Target, the addiction module toxin RelE from the Patescibacteria group: MKVILTKHAEEKLKRKDIKKFKITKRKLRKFLENPRSRSKTKYGNFAVVDQIDQEHDVRIIYDIIEVGIKVITFHIARKQRYK

Starting antibody Fv: VH: QVQLQQSGADLVRPGASVKLSCTASGFTFTFNLMHWVKQRPEQGLEWIGRIIPEFGDTKYAPKFQDKATLTADTSSNTAYLQLSSLTSEDTAVYYCGRIGLDVSWGQGTTLTVSS VL: DIVMTQSQKLMSTSVGDRVSITCKASQIVNTYLAWYQQKPGQSPKPLIYLASKRHTGVPDRFTGSGSGTDFTLTINNVQSDDLADYFCLQFKSYPHTFGAGTKLELK

Backbone model:
Amino acid sequence: MKVILTKHAEEKLKRKDIKKFKITKRKLRKFLENPRSRSKTKYGNFAVVDQIDQEHDVRIIYDIIEVGIKVITFHIARKQRYK
Amino acid sequence: QVQLQQSGADLVRPGASVKLSCTASGFTFTFNLMHWVKQRPEQGLEWIGRIIPEFGDTKYAPKFQDKATLTADTSSNTAYLQLSSLTSEDTAVYYCGRIGLDVSWGQGTTLTVSS
Amino acid sequence: DIVMTQSQKLMSTSVGDRVSITCKASQIVNTYLAWYQQKPGQSPKPLIYLASKRHTGVPDRFTGSGSGTDFTLTINNVQSDDLADYFCLQFKSYPHTFGAGTKLELK
């Protein structure tokens, strides 16, 4: 599975508040391949959710394109008790 | 390794419908796009549309939006092209395949629409 | 729709020659262009993807070049096995569109 990031997503990985989570392209690929949950968004793209550390989840927004999977953005939020 | 096996040749009457199949082996069907292409000798290659099998998400060329219906069955790794209200213009070879990746197309299915 | 123009419908060549087949897009397609080879009675065979990357098993005498709107498939040291139809395909935008093809034949 080939994973491509938008310029926005690449720049977001470099933010100080994001760097502490040590998110790599390899880690994003693992989340995409075997997430806790996977869904279609109302905007026609797709989302996966998984636990990134003891207190936080990550939600990755992506498209499926001819050359692979395009990560549009991601969000990190405090862990939810509800699924 | 990756193979796409298409259903056999079909002969049908005008006004009928037909459902062509394309079965994938050697990869995970659910993470991919499956494209369909029509070829007639004098008309060249025409892109019909594509489906994302995991979600059933489709895009069609405008010319085929009222002619073709793309579906998929992930449990059997099979994509389907349904053609409705057949006319002689639908006589063609139909291919399934992936685009933009290092993967071969299926062998093609010949459809003949004849009275 | 993006129109793909292959200005030469038929090209005559000799074994050992170098030929260049062109494809022009009506709009910018960046590098989202593929080349296919087709022989009579066969399905199209992928040659080049992403404008310049060879598919597995394609000889290195096949070279794709270009970006944006102007693309070229070059065949060095043409072999008799290379006599076929060649199509370009843009996959930047929906609907994906093919060129009309260029037939390569012997003189």
């Amino acid at each position: 599975m080939k994973v491509i990031l938008t310029k926005h997503a690449e720049e977001k990985l470099k933010r100080k508040d994001i760097k502490k989570f040590k998110i790599t392209k390899r880690k994003l690929r693992k989340f995409l391949e075997n997430p806790r949950s996977r869904s279609k968004t109302k905007y026609g793209n797709f989302a996966v959710v998984d636990q990134i550390d003891q207190e936080h989840d990550v939600r990755i927004i992506y498209d499926i394109i001819e050359v692979g999977i395009k990560v549009i953005t991601f969000h990190i939020a405090r862990k939810q008790r509800y699924k | 390794q990756v193979q796409l096996q298409q259903s056999g040749a079909d002969l049908v009457r005008p006004g009928a419908s037909v459902k062509l199949s394309c079965t994938a082996s050697g990869f995970t069907f659910t993470f991919n796009l499956m494209h369909w292409v029509k070829q007639r000798p004098e008309q060249g290659l025409e892109w019909i549309g594509r489906i994302i099998p995991e979600f059933g998400d489709t895009k069609y060329a405008p010319k085929f939006q009222d002619k073709a219906t793309l579906t998929a069955d992930t449990s059997s790794n099979t994509a389907y092209l349904q053609l409705s209200s057949l006319t002689s213009e639908d006589t063609a070879v139909y291919y399934c395949g992936r685009i933009g990746l290092d993967v071969s197309w299926g062998q093609g299915t010949t459809l003949t629409v004849s009275s | 729709d993006i129109v793909m123009t292959q200005s030469q419908k038929l090209m005559s060549t000799s074994v050992g020659d170098r030929v260049s087949i062109t494809c022009k897009a009506s709009q910018i397609v960046n590098t989202y262009l593929a080349w296919y080879q087709q022989k009579p009675g066969q399905s199209p065979k992928p040659l080049i993807y992403l404008a310049s990357k060879r598919h597995t098993g394609v000889p290195d005498r096949f070279t794709g070049s270009g970006s944006g709107t102007d693309f070229t498939l070059t065949i060095n040291n043409v072999q008799s096995d290379d006599l076929a139809d060649y199509f370009c395909l843009q996959f930047k935008s929906y609907p994906h569109t093919f060129g009309a093809g260029t037939k390569l034949e012997l003189k």

The site spans helix residues L32 and E33, strand residues R38, S39, K40, F46, Y62, I64, I65 and I69, and loop residues M1, E66 and V67. Target residues carry no prefix, while H: and L: mark the antibody's heavy and light chains, each numbered sequentially. All structures and binding outcomes here are predictions, with no experimental measurements behind them. Each design is made from the baseline, the best so far, and compared with it.

Problem: H:E54 in CDR-H2 forms a salt bridge with R38, and L:H96 in CDR-L3 hydrogen-bonds to E66. Evaluate H:E54->Q/L:H96->Y: better binder, worse, or equivalent?

Solution: Predicted to be equivalent, so the baseline stays. The glutamine trades the salt bridge for contact with R38 and a hydrogen bond to Y62. E66 bonds to the tyrosine and H:H35 but loses L:Y94. Gains and losses may cancel.

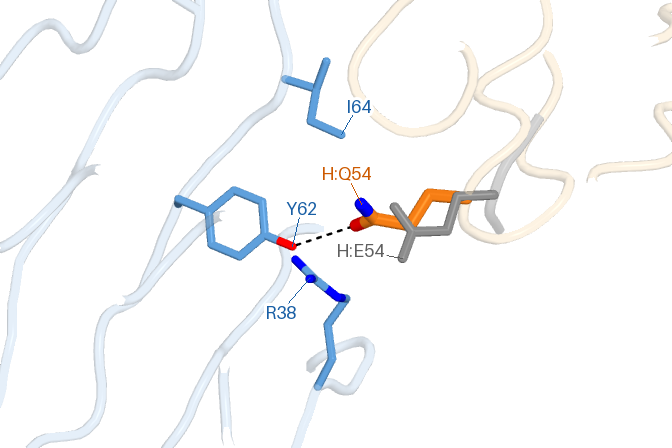
H:E54->Q near R38, Y62 and I64, with the old side chain gray, the new one orange and target residues blue. Here and below, any dashes link polar atoms that lie close in one sampled model; some don't hold up in repeat predictions, and the text doesn't count them.

Problem: H:L33 in CDR-H1 lies against I64, I65 and E66, H:E54 pairs with R38, and L:L50 in CDR-L2 touches V67. Would H:L33->E/H:E54->R/L:L50->F bind more weakly or more strongly?

Solution: Far more weakly, the prediction says, and no reliable pose emerges. Placing glutamate by E66 and arginine by R38 plausibly creates repulsion.

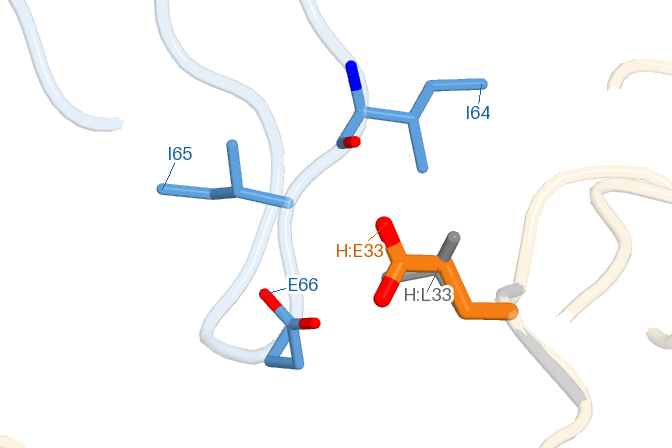
H:L33->E laid onto the earlier design's pose, beside I64, I65 and E66.

Problem: H:F31 in CDR-H1 rests on M1 and R38, and L:H96 bonds to E66. Is H:F31->L/L:H96->Y favourable for binding?

Solution: Yes, it is predicted to be favourable and becomes the baseline. The leucine meets M1, L32 and E33, while the tyrosine rests against E66 and bonds to it. H:H35 again takes over from L:Y94 as a bonding partner. The smaller leucine may fit better beside the helix, though neither replacement is tested alone.

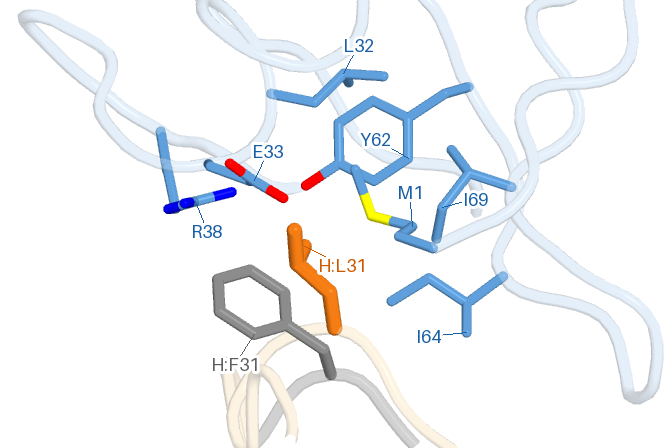
H:F31->L with M1, L32, E33 and R38.

Problem: H:L33 covers I64 to E66, H:D57 in CDR-H2 forms a salt bridge with K40, and H:G100 in CDR-H3 grazes E66. Does H:L33->T/H:D57->R/H:G100->R improve binding?

Solution: No, predicted binding declines sharply, and the complex cannot be placed with confidence. Threonine offers less hydrophobic surface, one arginine may repel K40, and the other may not fit where glycine sat.

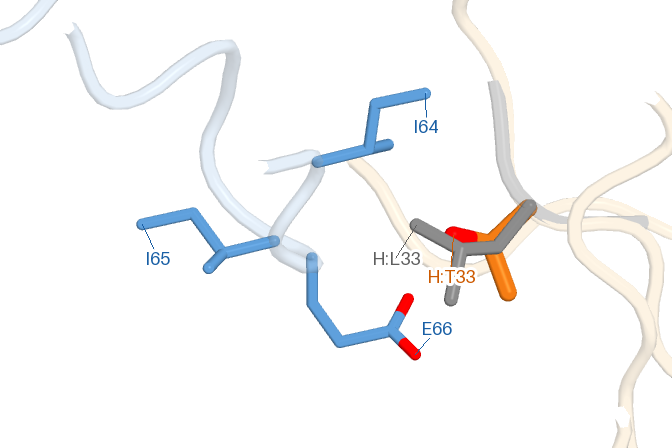
H:L33->T beside I64, I65 and E66.

Problem: H:L101 in CDR-H3 touches V67, while L:Y32 in CDR-L1 has no lasting target contact. Is H:L101->W/L:Y32->D worth synthesizing for tighter binding?

Solution: Probably not, as predicted binding is about unchanged. The tryptophan reaches K2 as well as V67, and the aspartate stays out of contact. This edge of the site seems to accept bulk without rewarding it.

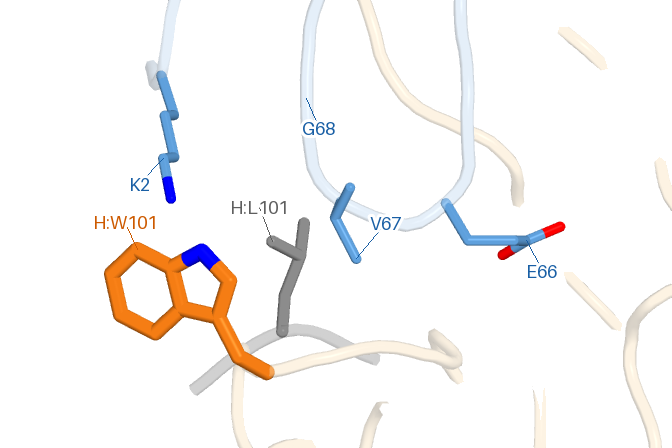
H:L101->W near K2 and V67.

Problem: H:L31 meets M1, L32 and E33, and H:F55 in CDR-H2 lies across R38, S39 and F46. Evaluate H:L31->Y/H:F55->Q: better, worse, or equivalent?

Solution: A worse binder, by prediction. The tyrosine hydrogen-bonds to R38 and the L32 backbone, but H:E54 loses R38. The glutamine touches K40 and F46 while giving up R38 and S39. The new bonds may not repay the loss of an aromatic face over the strand.

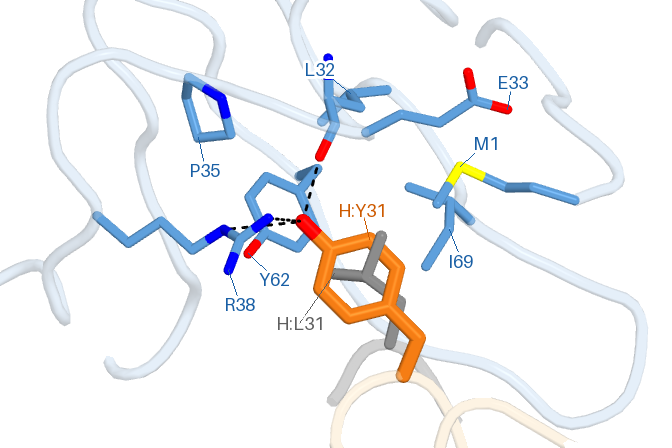
H:L31->Y with M1, L32, R38 and I69.

Problem: H:T30 in CDR-H1 only brushes R38 and I64, while H:E54 is salt-bridged to R38. Would H:T30->R/H:E54->L weaken or strengthen binding?

Solution: It is expected to weaken it. The arginine bonds to the E33 backbone but sits close to R38, which the leucine touches without offsetting its charge. Repulsion between the arginines is a likely cost.

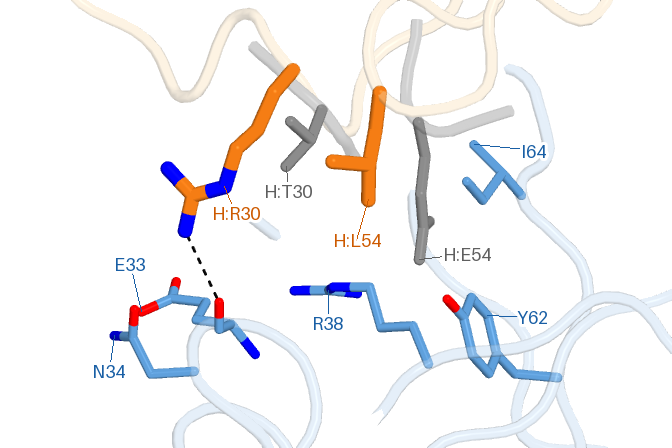
H:T30->R/H:E54->L near E33 and R38.

Problem: H:F55 covers R38, S39 and F46, H:G100 skims E66, and L:Y96 bonds to E66. Is H:F55->H/H:G100->K/L:Y96->E a favourable change?

Solution: No, it is predicted to be very unfavourable and yields no trustworthy pose. Glutamate would confront E66 with a like charge, histidine is more polar than phenylalanine, and lysine may crowd the loop. Any of these could contribute.

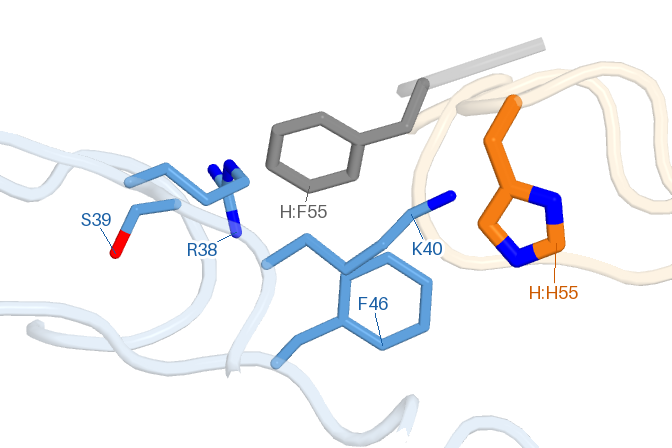
H:F55->H beside R38, S39, K40 and F46.

Problem: H:L101 contacts V67, and L:Y96 both touches and hydrogen-bonds to E66. Does H:L101->M/L:Y96->R improve on the baseline?

Solution: No, computed binding declines. The methionine reaches K2 and V67 and makes a backbone-to-backbone bond with E66, while the arginine forms a salt bridge with E66. However, H:H35 loses its bond to E66, and H:L31 slips off M1 and E33. The new charge pair may disturb the surrounding fit.

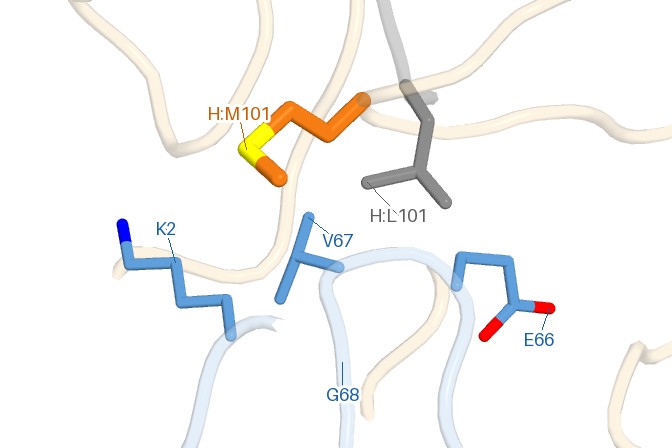
H:L101->M near K2, E66 and V67.

Problem: H:L33 lies along I64, I65 and E66, and H:E54 pairs with R38. Is H:L33->I/H:E54->A worth making for tighter binding?

Solution: Yes, it is predicted to bind better and becomes the baseline. Isoleucine keeps the same partners, alanine scarcely reaches R38, and H:L31 exchanges M1 for I69. The salt bridge appears dispensable. The branched isoleucine may fit the strand better, but the contacts do not explain the gain.

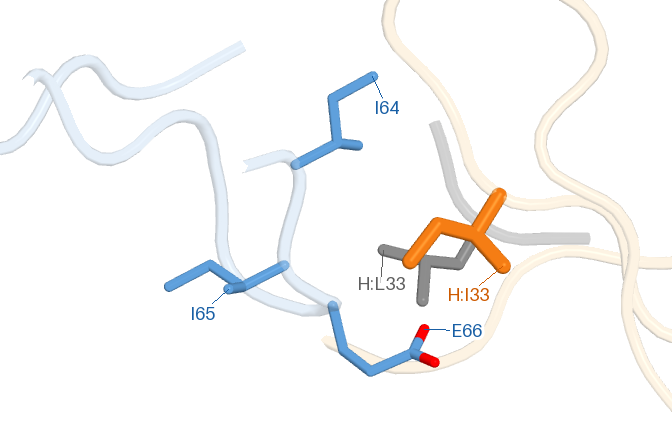
H:L33->I against I64, I65 and E66.

Problem: H:A54 grazes R38, H:D57 pairs with K40, and H:V103 in CDR-H3 makes no steady contact. Evaluate H:A54->Q/H:D57->E/H:V103->S: better, worse, or equivalent?

Solution: Equivalent, as modelled. The glutamine bonds to R38, the longer glutamate loses the K40 salt bridge, and the serine stays clear of the target. One polar interaction may be compensating for another.

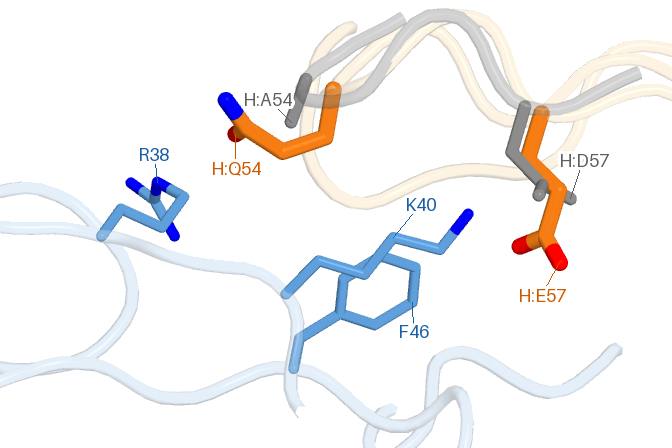
H:A54->Q/H:D57->E near R38, K40 and F46.

Problem: H:D57 is salt-bridged to K40, and H:L101 rests on V67. Would H:D57->E/H:L101->W bind more weakly or more strongly?

Solution: Probably neither, since the prediction is roughly level. The glutamate only brushes F46, and the tryptophan again meets K2 and V67. This further suggests that the K40 salt bridge is not essential.

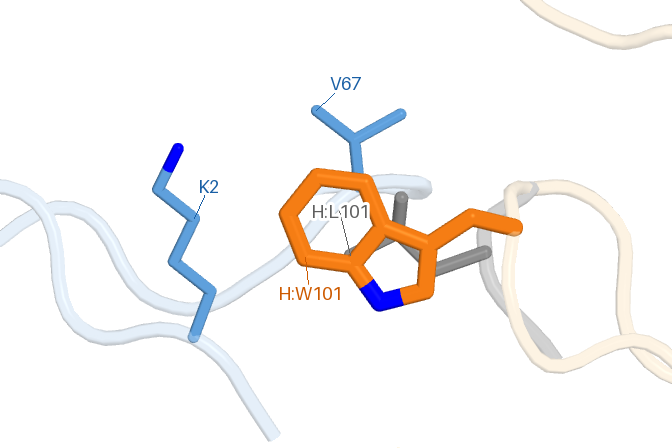
H:L101->W with K2 and V67.

Problem: H:I33 lies against I64 to E66, and L:F91 in CDR-L3 flanks E66. Is H:I33->F/L:F91->L favourable for binding?

Solution: No, it is predicted to be much worse, with no dependable placement on the target. A ring may be too bulky at H:33, and leucine may leave a gap beside E66.

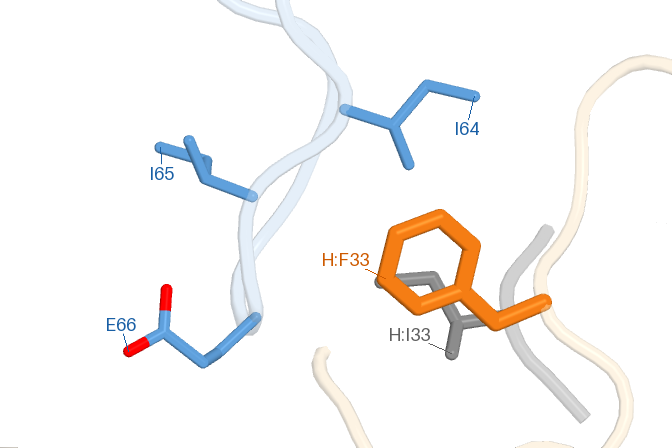
H:I33->F beside I64, I65 and E66.

Problem: H:L31 touches L32, E33 and I69, H:I52 in CDR-H2 touches F46, and H:L101 touches V67. Does H:L31->F/H:I52->L/H:L101->V improve binding?

Solution: No, predicted binding falls steeply. All three positions keep their partners and the phenylalanine adds M1, though H:F55 loses K40. The contacts do not account for so large a drop.

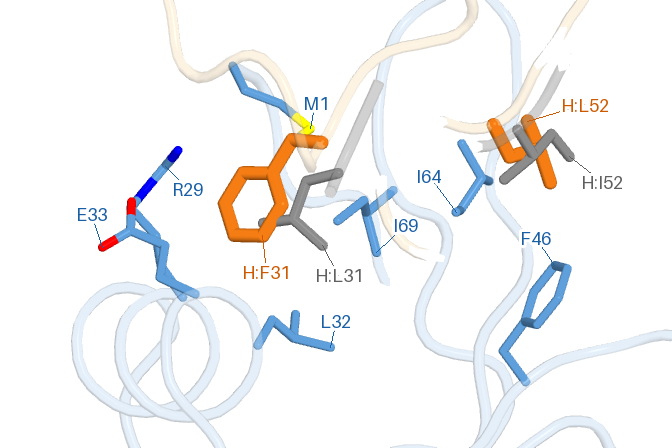
H:L31->F/H:I52->L with M1, L32, E33, F46 and I69.

Problem: H:H35 in CDR-H1 bonds to E66, H:F55 spans R38, S39, K40 and F46, and H:I99 in CDR-H3 skims E66. Is H:H35->Y/H:F55->H/H:I99->H worth synthesizing?

Solution: No, it is expected to bind far worse. H:H99 reaches E66, but the tyrosine has no stable contact, H:H55 keeps only F46, and H:I33 loses I65. Losing both the E66 bond and the strand coverage probably explains the result.

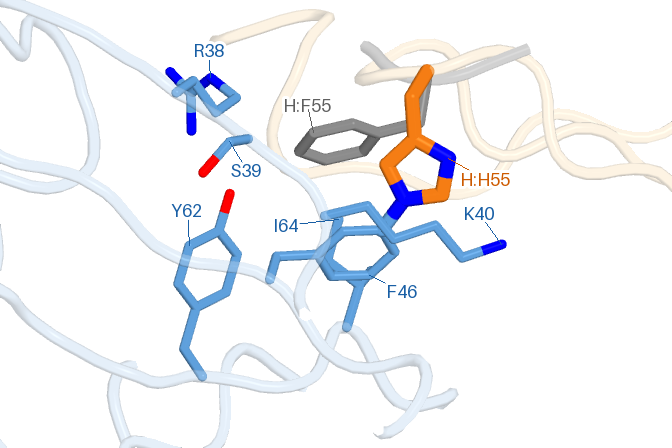
H:F55->H near R38, S39, K40 and F46.

Problem: H:N32 in CDR-H1 brushes M1 and I64, H:A54 grazes R38, and H:L101 rests on V67. Evaluate H:N32->S/H:A54->Q/H:L101->W: better, worse, or equivalent?

Solution: A better binder, by prediction, and the new baseline. The glutamine nestles against R38, F46 and I64 and bonds to Y62, while H:L31 gains M1 and Y62 but leaves I69. The serine and tryptophan make only glancing contact. Since the glutamine and tryptophan each appear in earlier neutral designs, the smaller serine may help the loops settle, though it is never tested alone.

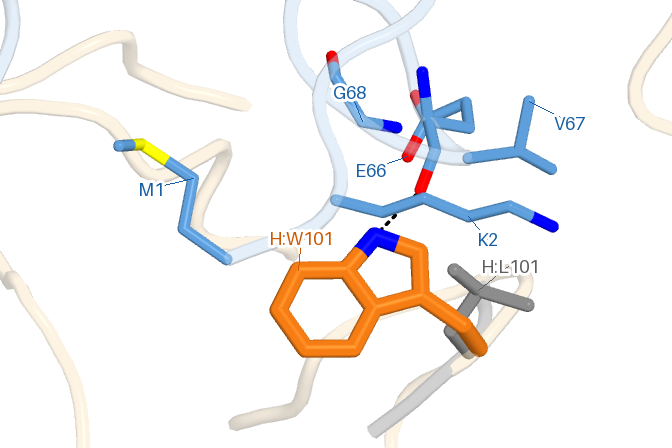
H:L101->W near K2, E66 and V67.

Problem: H:T28 in CDR-H1 hydrogen-bonds to E33, and H:I33 covers I64 to E66. Would H:T28->V/H:I33->Q weaken or strengthen binding?

Solution: It is predicted to weaken it greatly. Valine touches E33 but cannot bond to it. Glutamine bonds to the I64 backbone but gives up the hydrophobic contacts, and H:H35 loses its bond to E66. A polar side chain seems a poor substitute at H:33.

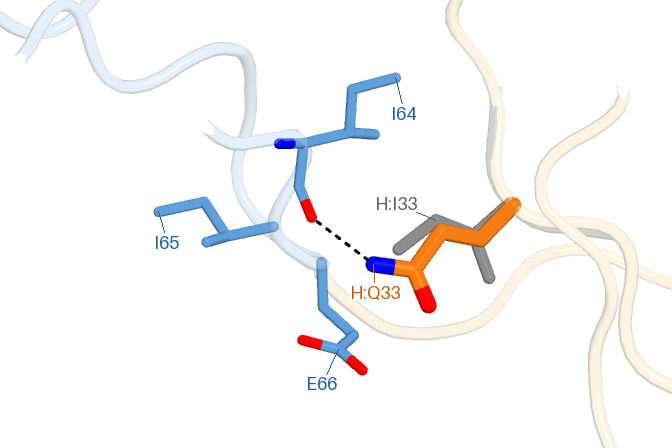
H:I33->Q beside I64, I65 and E66.

The best design, predicted to bind far better than the start and with a confidently modelled interface, carries H:F31->L/H:N32->S/H:L33->I/H:E54->Q/H:L101->W/L:H96->Y: VH: QVQLQQSGADLVRPGASVKLSCTASGFTFTLSIMHWVKQRPEQGLEWIGRIIPQFGDTKYAPKFQDKATLTADTSSNTAYLQLSSLTSEDTAVYYCGRIGWDVSWGQGTTLTVSS VL: DIVMTQSQKLMSTSVGDRVSITCKASQIVNTYLAWYQQKPGQSPKPLIYLASKRHTGVPDRFTGSGSGTDFTLTINNVQSDDLADYFCLQFKSYPYTFGAGTKLELK

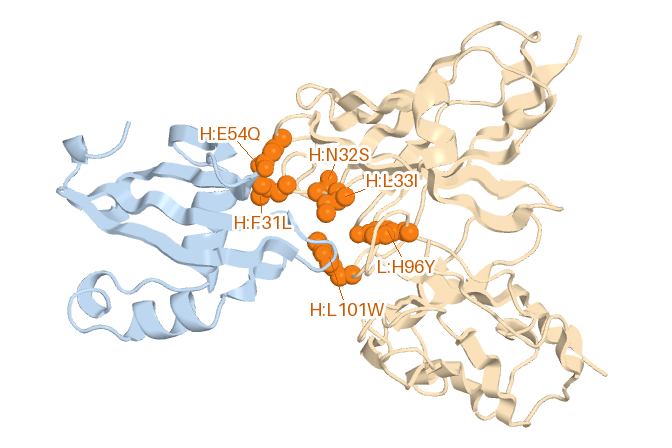
The whole final complex, with the target pale blue, the binder pale orange and side chains that differ from the start as orange spheres.

For this target, the predictions favor a branched aliphatic side chain at H:33 over I64 and I65, leucine at H:31 beside the helix, and phenylalanine at H:55 across R38 to K40 and F46. They favor hydrogen bonds to E66 from H:H35 and L:Y96, with L:F91 alongside. H:Q54 bonds to Y62, H:T28 bonds to E33, and L:Y49 and L:L50 cover V67. The salt bridges to R38 and K40 appear optional, and H:101 accepts either leucine or tryptophan.

Because every design combines replacements, the cautions are inferences. The predictions argue against polar or aromatic residues at H:33, polar residues at H:55, long basic residues at H:100, positive charge near R38 or K40, and either charge at L:96. Extra hydrogen bonds or salt bridges do not seem to compensate for a disturbed fit around I64, I65 and E66.